# A helical minibinder against a BrnT family toxin

An arginine stands out from a β-strand of the target, a BrnT family toxin from Methanomicrobia, offering a positive charge right beside a hydrophobic patch. The starting design, a 91-residue minibinder, laid its second helix across this patch and its first along the edge. Every structure and binding outcome here came from prediction, and nothing was measured.

Target: MRIKRLNWDKRNVFHIARHRITVKDVEDACSDRHIARKVRDRYLIYAETKAGRHIFIVLEKTGDNFRPITARDVSESEKKIYKKKMK

Starting binder: SLLEELEEVFEEVDQSEELNDDQKEYFYQKIFFFILRIEDELGEEEEEEEDEEVEFEFNPPPNSPGNKKFRKLNKRLQKIDDRLREIAKSQ

Each design made its substitutions in the binder and was compared with the running best, initially the starting sequence.

## The middle of helix 2

On this prediction, Q29→R/F32→L would leave binding about the same. Leucine at 32 kept the phenylalanine's contacts with target R37, L44, F56 and Y82 but no longer reached target I35, I45 or Y46. Arginine at 29 turned a hydrogen bond with target E78 into a salt bridge, though close to the like charge of target R72. Gains and losses may have cancelled, and neither substitution was kept.

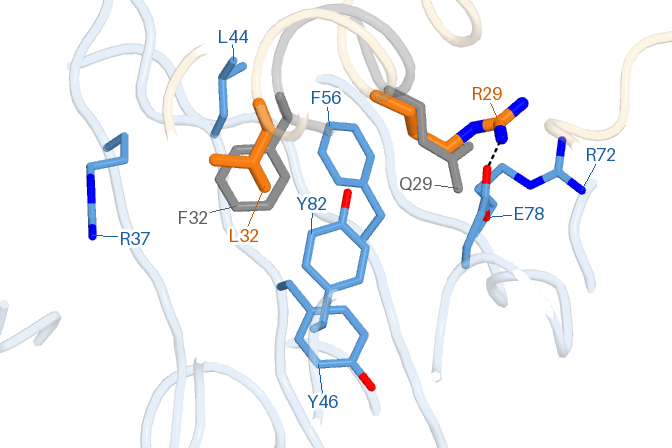
Q29→R/F32→L among target R37, L44, F56, R72, E78 and Y82, with old side chains gray, new ones orange and target residues blue. Each close-up shows one of several predicted models, with close polar atoms joined by dashes; a bond that most other predictions lack is treated as absent in the text.

Were the binder to take on F32→R/E39→A, the predicted result would be a large loss of binding. No reliable pose emerged. Arginine would bring a charge into the greasy patch F32 had filled, while alanine could not replace E39's salt bridges to target R37 and K85. Either could have been responsible.

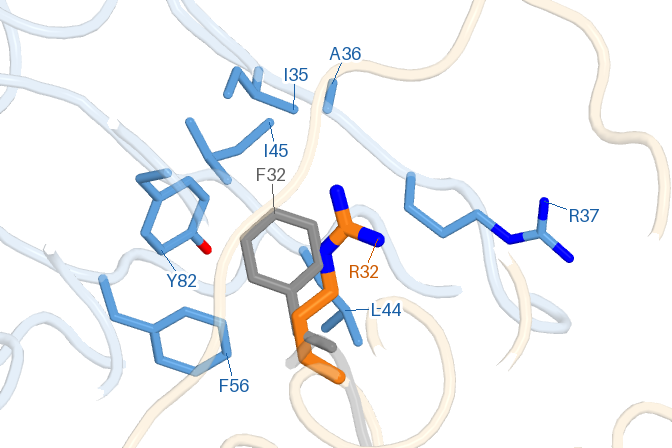
F32→R with target I35, R37, L44, F56 and Y82.

Next to the running best, the Y28→F/V54→L variant was predicted to bind about equally well. Phenylalanine rested on target F56 and V58 as tyrosine had, suggesting that the hydroxyl was dispensable. The loop leucine only grazed target K80. Neither was retained.

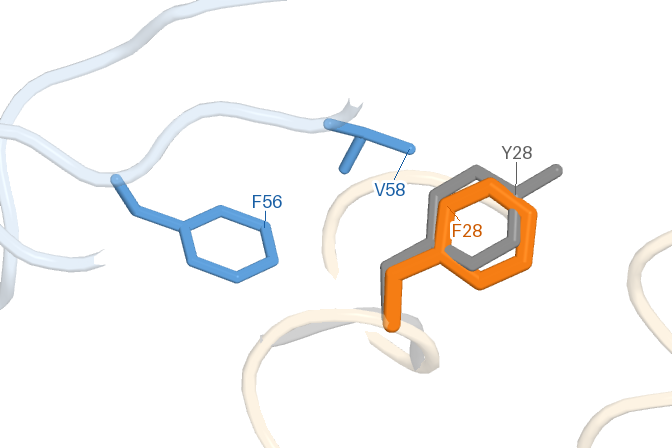
Y28→F with target F56 and V58.

## Helix 1 and the flanks of the patch

The F10→Y/E39→V mutant was expected to bind far less avidly than the running best. In helix 1, tyrosine kept the contacts with target V39, R40 and R42 but lost L44. Valine at 39 made no lasting contact where glutamate had paired with target R37 and K85. Both ends of the interface gave something up, so the cost could not be assigned.

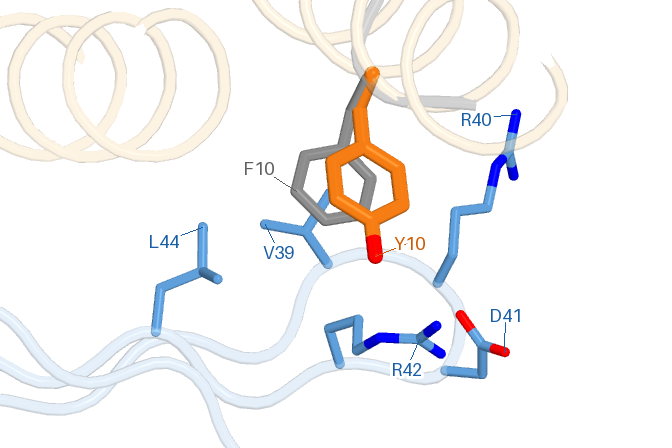
F10→Y with target V39, R40, R42 and L44.

By the prediction, E7→A/E25→D would make little difference to binding. Position 7 merely brushed the target with either residue. The shorter acid at 25, early in helix 2, lost the hydrogen bond to target H19 but held those to H15 and T70 and the salt bridge to R72. The running best stood.

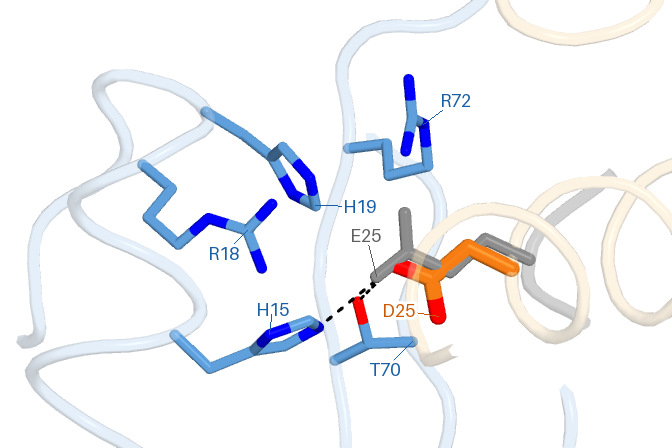
E25→D with target H15, H19, T70 and R72.

With D14→T/L36→M, the binder would see essentially no change in predicted binding. Threonine gave up helix 1's salt bridge to target R42. Methionine, midway along helix 2, covered target R37, I81, Y82 and K85 as leucine had, missing only I35. Binder E7 also paired with target R40, perhaps compensating. Neither substitution was kept.

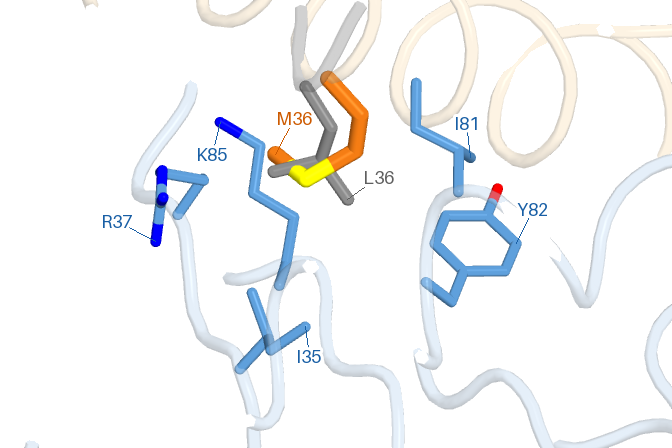
L36→M with target I35, R37, I81, Y82 and K85.

Against the running best, the E11→D/E39→L variant bound worse in the model. Aspartate at 11 gained a salt bridge to target R40, which glutamate had hardly reached. Leucine at 39 leaned on target R37 but could neutralize neither it nor K85, and binder K30 and F33 lost touch with target E78. These losses apparently outweighed the new pairing.

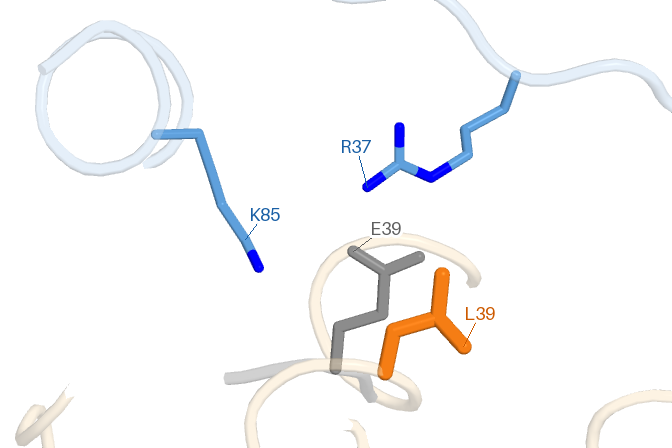
E39→L with target R37 and K85.

## The start of helix 2

The E25→Y/E45→I mutant was expected to bind about as the running best did. Tyrosine traded the glutamate's hydrogen bonds and salt bridge for packing against target F56 and R72, while binder D22 switched its pairing from target R18 to R72. Loop position 45 made no steady contact either way. The pair was set aside.

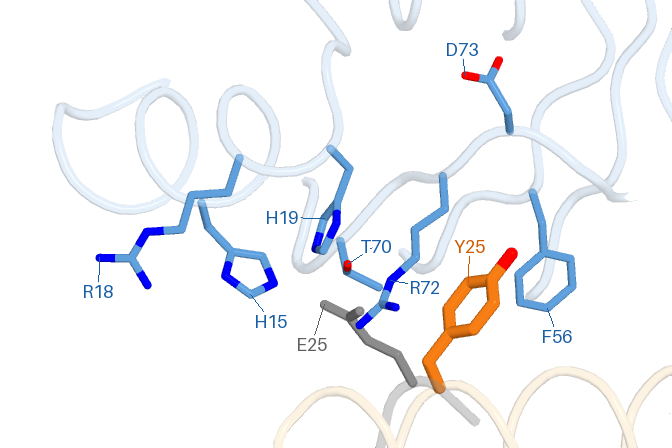
E25→Y with target H15, H19, F56, T70 and R72.

On this prediction, E25→I/E47→D would also leave binding much as it was. Isoleucine replaced the polar network with packing on target F56, T70, A71 and R72, and loop position 47 still had no steady partner. Position 25 seemed able to serve through either polar or nonpolar contact. The starting sequence remained the running best.

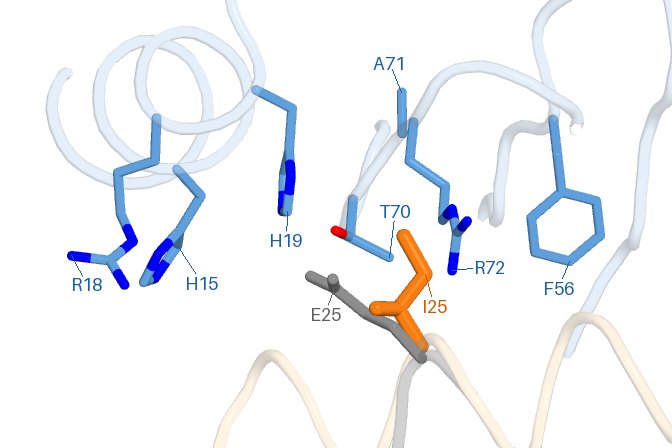
E25→I with target F56, T70, A71 and R72.

## The hydrophobic face of both helices

Were the binder to take on F10→M/F33→L, predicted binding would improve. Methionine preserved the ring's contacts with target V39, R40, R42 and L44. Leucine at 33 kept target E78 and I81 and added Y82. Binder I31 and I35 also came onto target V39, although the salt bridges from binder E25 and K30 disappeared. Slimmer side chains may have let the helices settle closer, but their contributions were not separated. This became the running best.

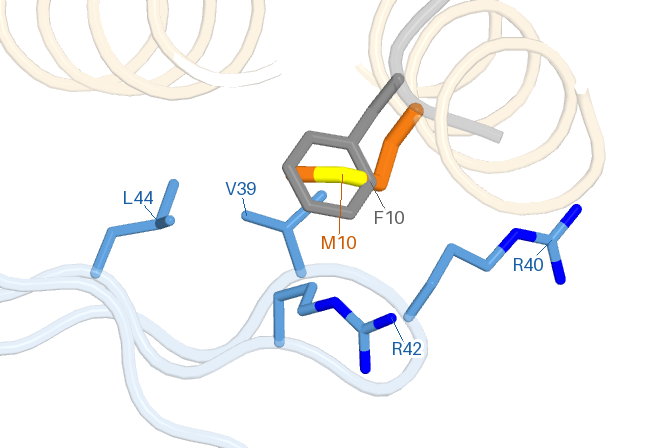
F10→M with target V39, R40, R42 and L44.

Next to that running best, the F32→L/D40→L variant was predicted to bind better. Leucine at 32 again touched target R37, L44, F56 and Y82 while releasing I35, I45 and Y46. Binder I31 now reached target L44, and binder I35 moved from target V39 to R37. At the end of helix 2, leucine replaced the aspartate's salt bridges to target K84 and K85 with packing, plausibly along the lysines' hydrocarbon stems. F32→L had brought no gain with a different partner and background, so neither substitution could take sole credit. Both were carried forward.

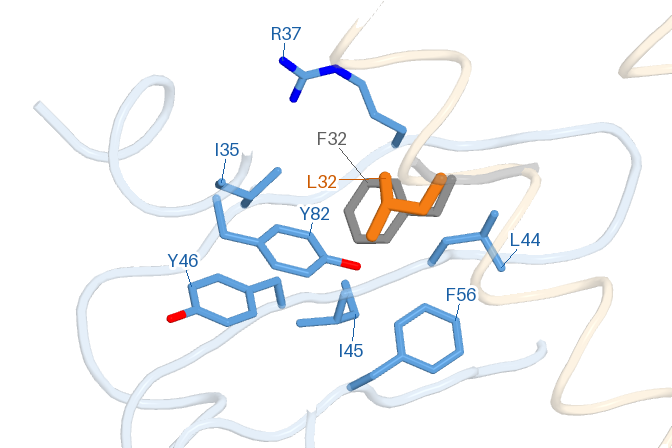
F32→L with target R37, L44, Y46, F56 and Y82.

The Y28→R/L36→Y mutant was expected to bind far less avidly than the running best. The model could not place it with confidence. Arginine removed the ring that had lain on target F56 and V58, and tyrosine may have been too bulky for the leucine's place among target I35, I81 and Y82.

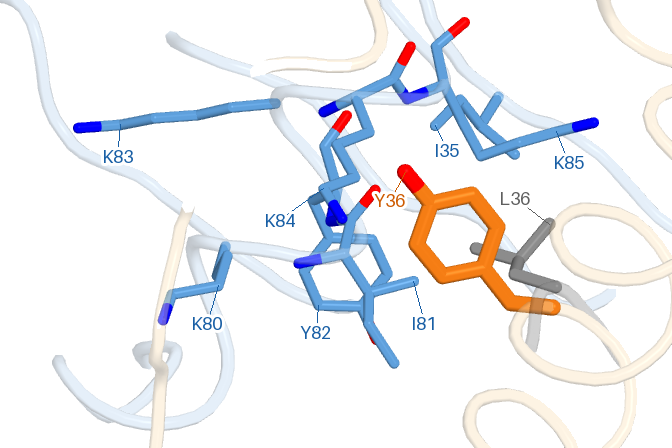
L36→Y, laid onto the earlier design's pose, with target I35, I81, Y82 and K85.

## The two ends of helix 2

By the prediction, Q29→Y/E39→D would weaken binding. Tyrosine kept the hydrogen bond to target E78 and spread onto R72 and V74, but binder D21 and E25 lost their hold on target H15. Aspartate at 39 paired with target R37 and no longer with K85, perhaps being too short to serve both.

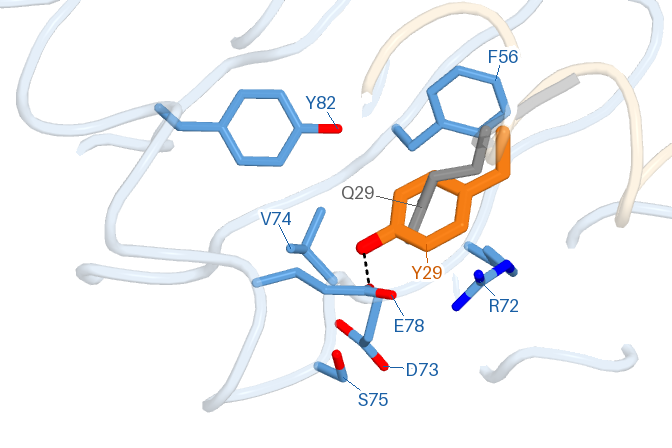
Q29→Y with target F56, R72, V74 and E78.

Taking on E7→Q/E39→Y would bring a large loss of predicted binding. Glutamine only skimmed target R40, where glutamate had packed. Tyrosine lay against target R37 without replacing the salt bridges to it and K85, and binder M10 and I31 came off target L44. Since alanine had been tolerated at 7 in an earlier design, position 39 was the likelier cause.

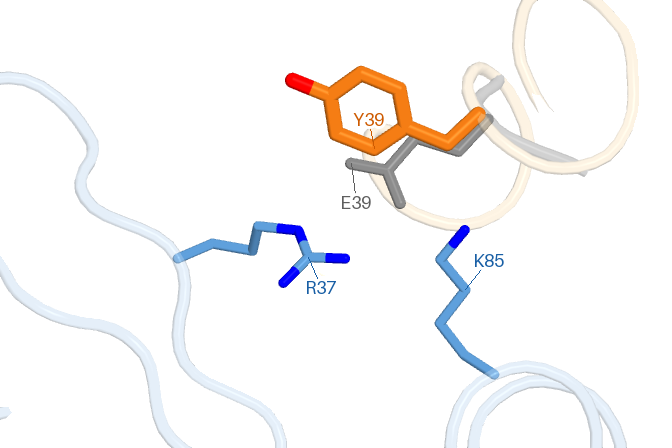
E39→Y with target R37 and K85.

Compared with the running best, the E25→K/Y28→L variant bound far worse in the model. The pose shifted. Lysine lay on target H15 and I69, without the glutamate's hydrogen bonds or its salt bridge to target R18. Leucine touched target R42 and V58 but not F56, and binder M10 left target R40 and L44. A positive charge in this basic region, the missing ring, or both could have displaced the binder.

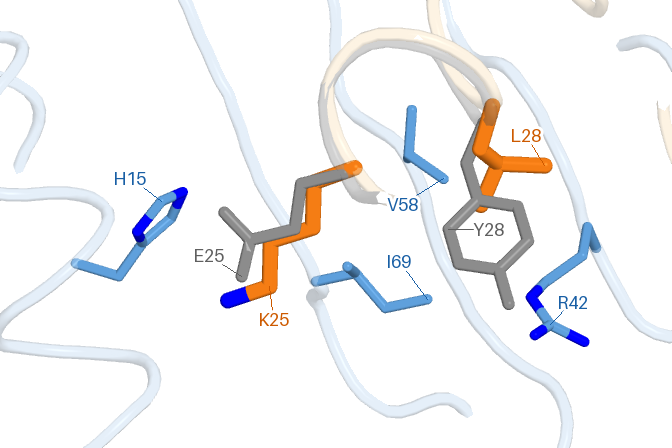
E25→K/Y28→L, with the old binder laid onto the new pose, beside target H15, R42, V58 and I69.

The D21→T/Y28→M mutant was expected to bind far less avidly than the running best. It yielded no trustworthy pose, leaving no new contacts to examine. D21 had rested on target H15, and flexible methionine may have been a poor stand-in for the flat ring on target F56 and V58.

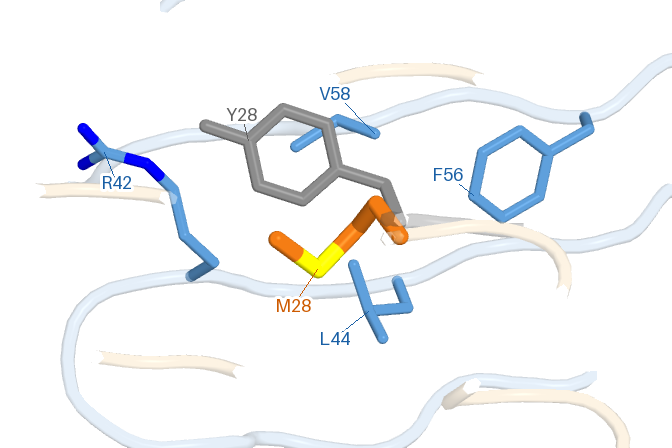
Y28→M, laid onto the earlier design's pose, with target R42, L44, F56 and V58.

## The interface as a whole

The best design carried F10→M/F32→L/F33→L/D40→L. It had a confidently modelled interface and was predicted to bind better than the starting design.

Final binder: SLLEELEEVMEEVDQSEELNDDQKEYFYQKILLFILRIELELGEEEEEEEDEEVEFEFNPPPNSPGNKKFRKLNKRLQKIDDRLREIAKSQ

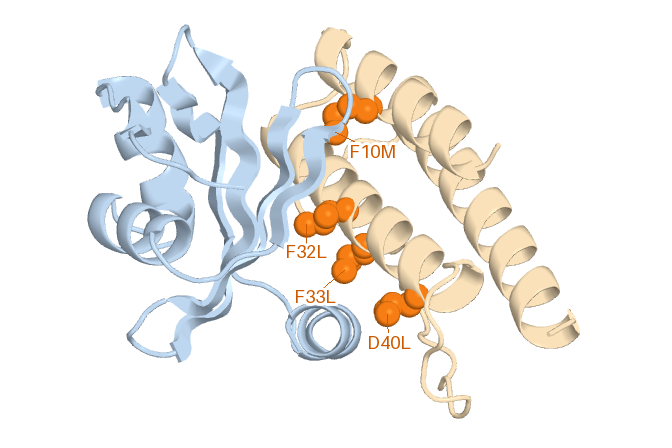
The final complex, with the target pale blue, the binder pale orange and the side chains that differ from the start as orange spheres.

The predictions favored an aliphatic binder face: methionine at 10 against target V39 and L44, leucines at 32, 33 and 36 over the patch running from target L44 and F56 to Y82, and leucine at 40 along target K84 and K85. Position 25 accepted an acid, tyrosine or isoleucine, and the loop substitutions at 45, 47 and 54 appeared to matter little.

Two binder positions looked most demanding, though every substitution came with a partner. Position 28 favored an aromatic ring on target F56 and V58, since phenylalanine was tolerated while designs with arginine, leucine or methionine fared far worse. Position 39 favored glutamate bridging target R37 and K85, as every design that replaced it lost predicted binding, even with aspartate. The predictions argued for keeping both, and more tentatively for avoiding positive charge at 25 or 32 and tyrosine at 10, 29 or 36.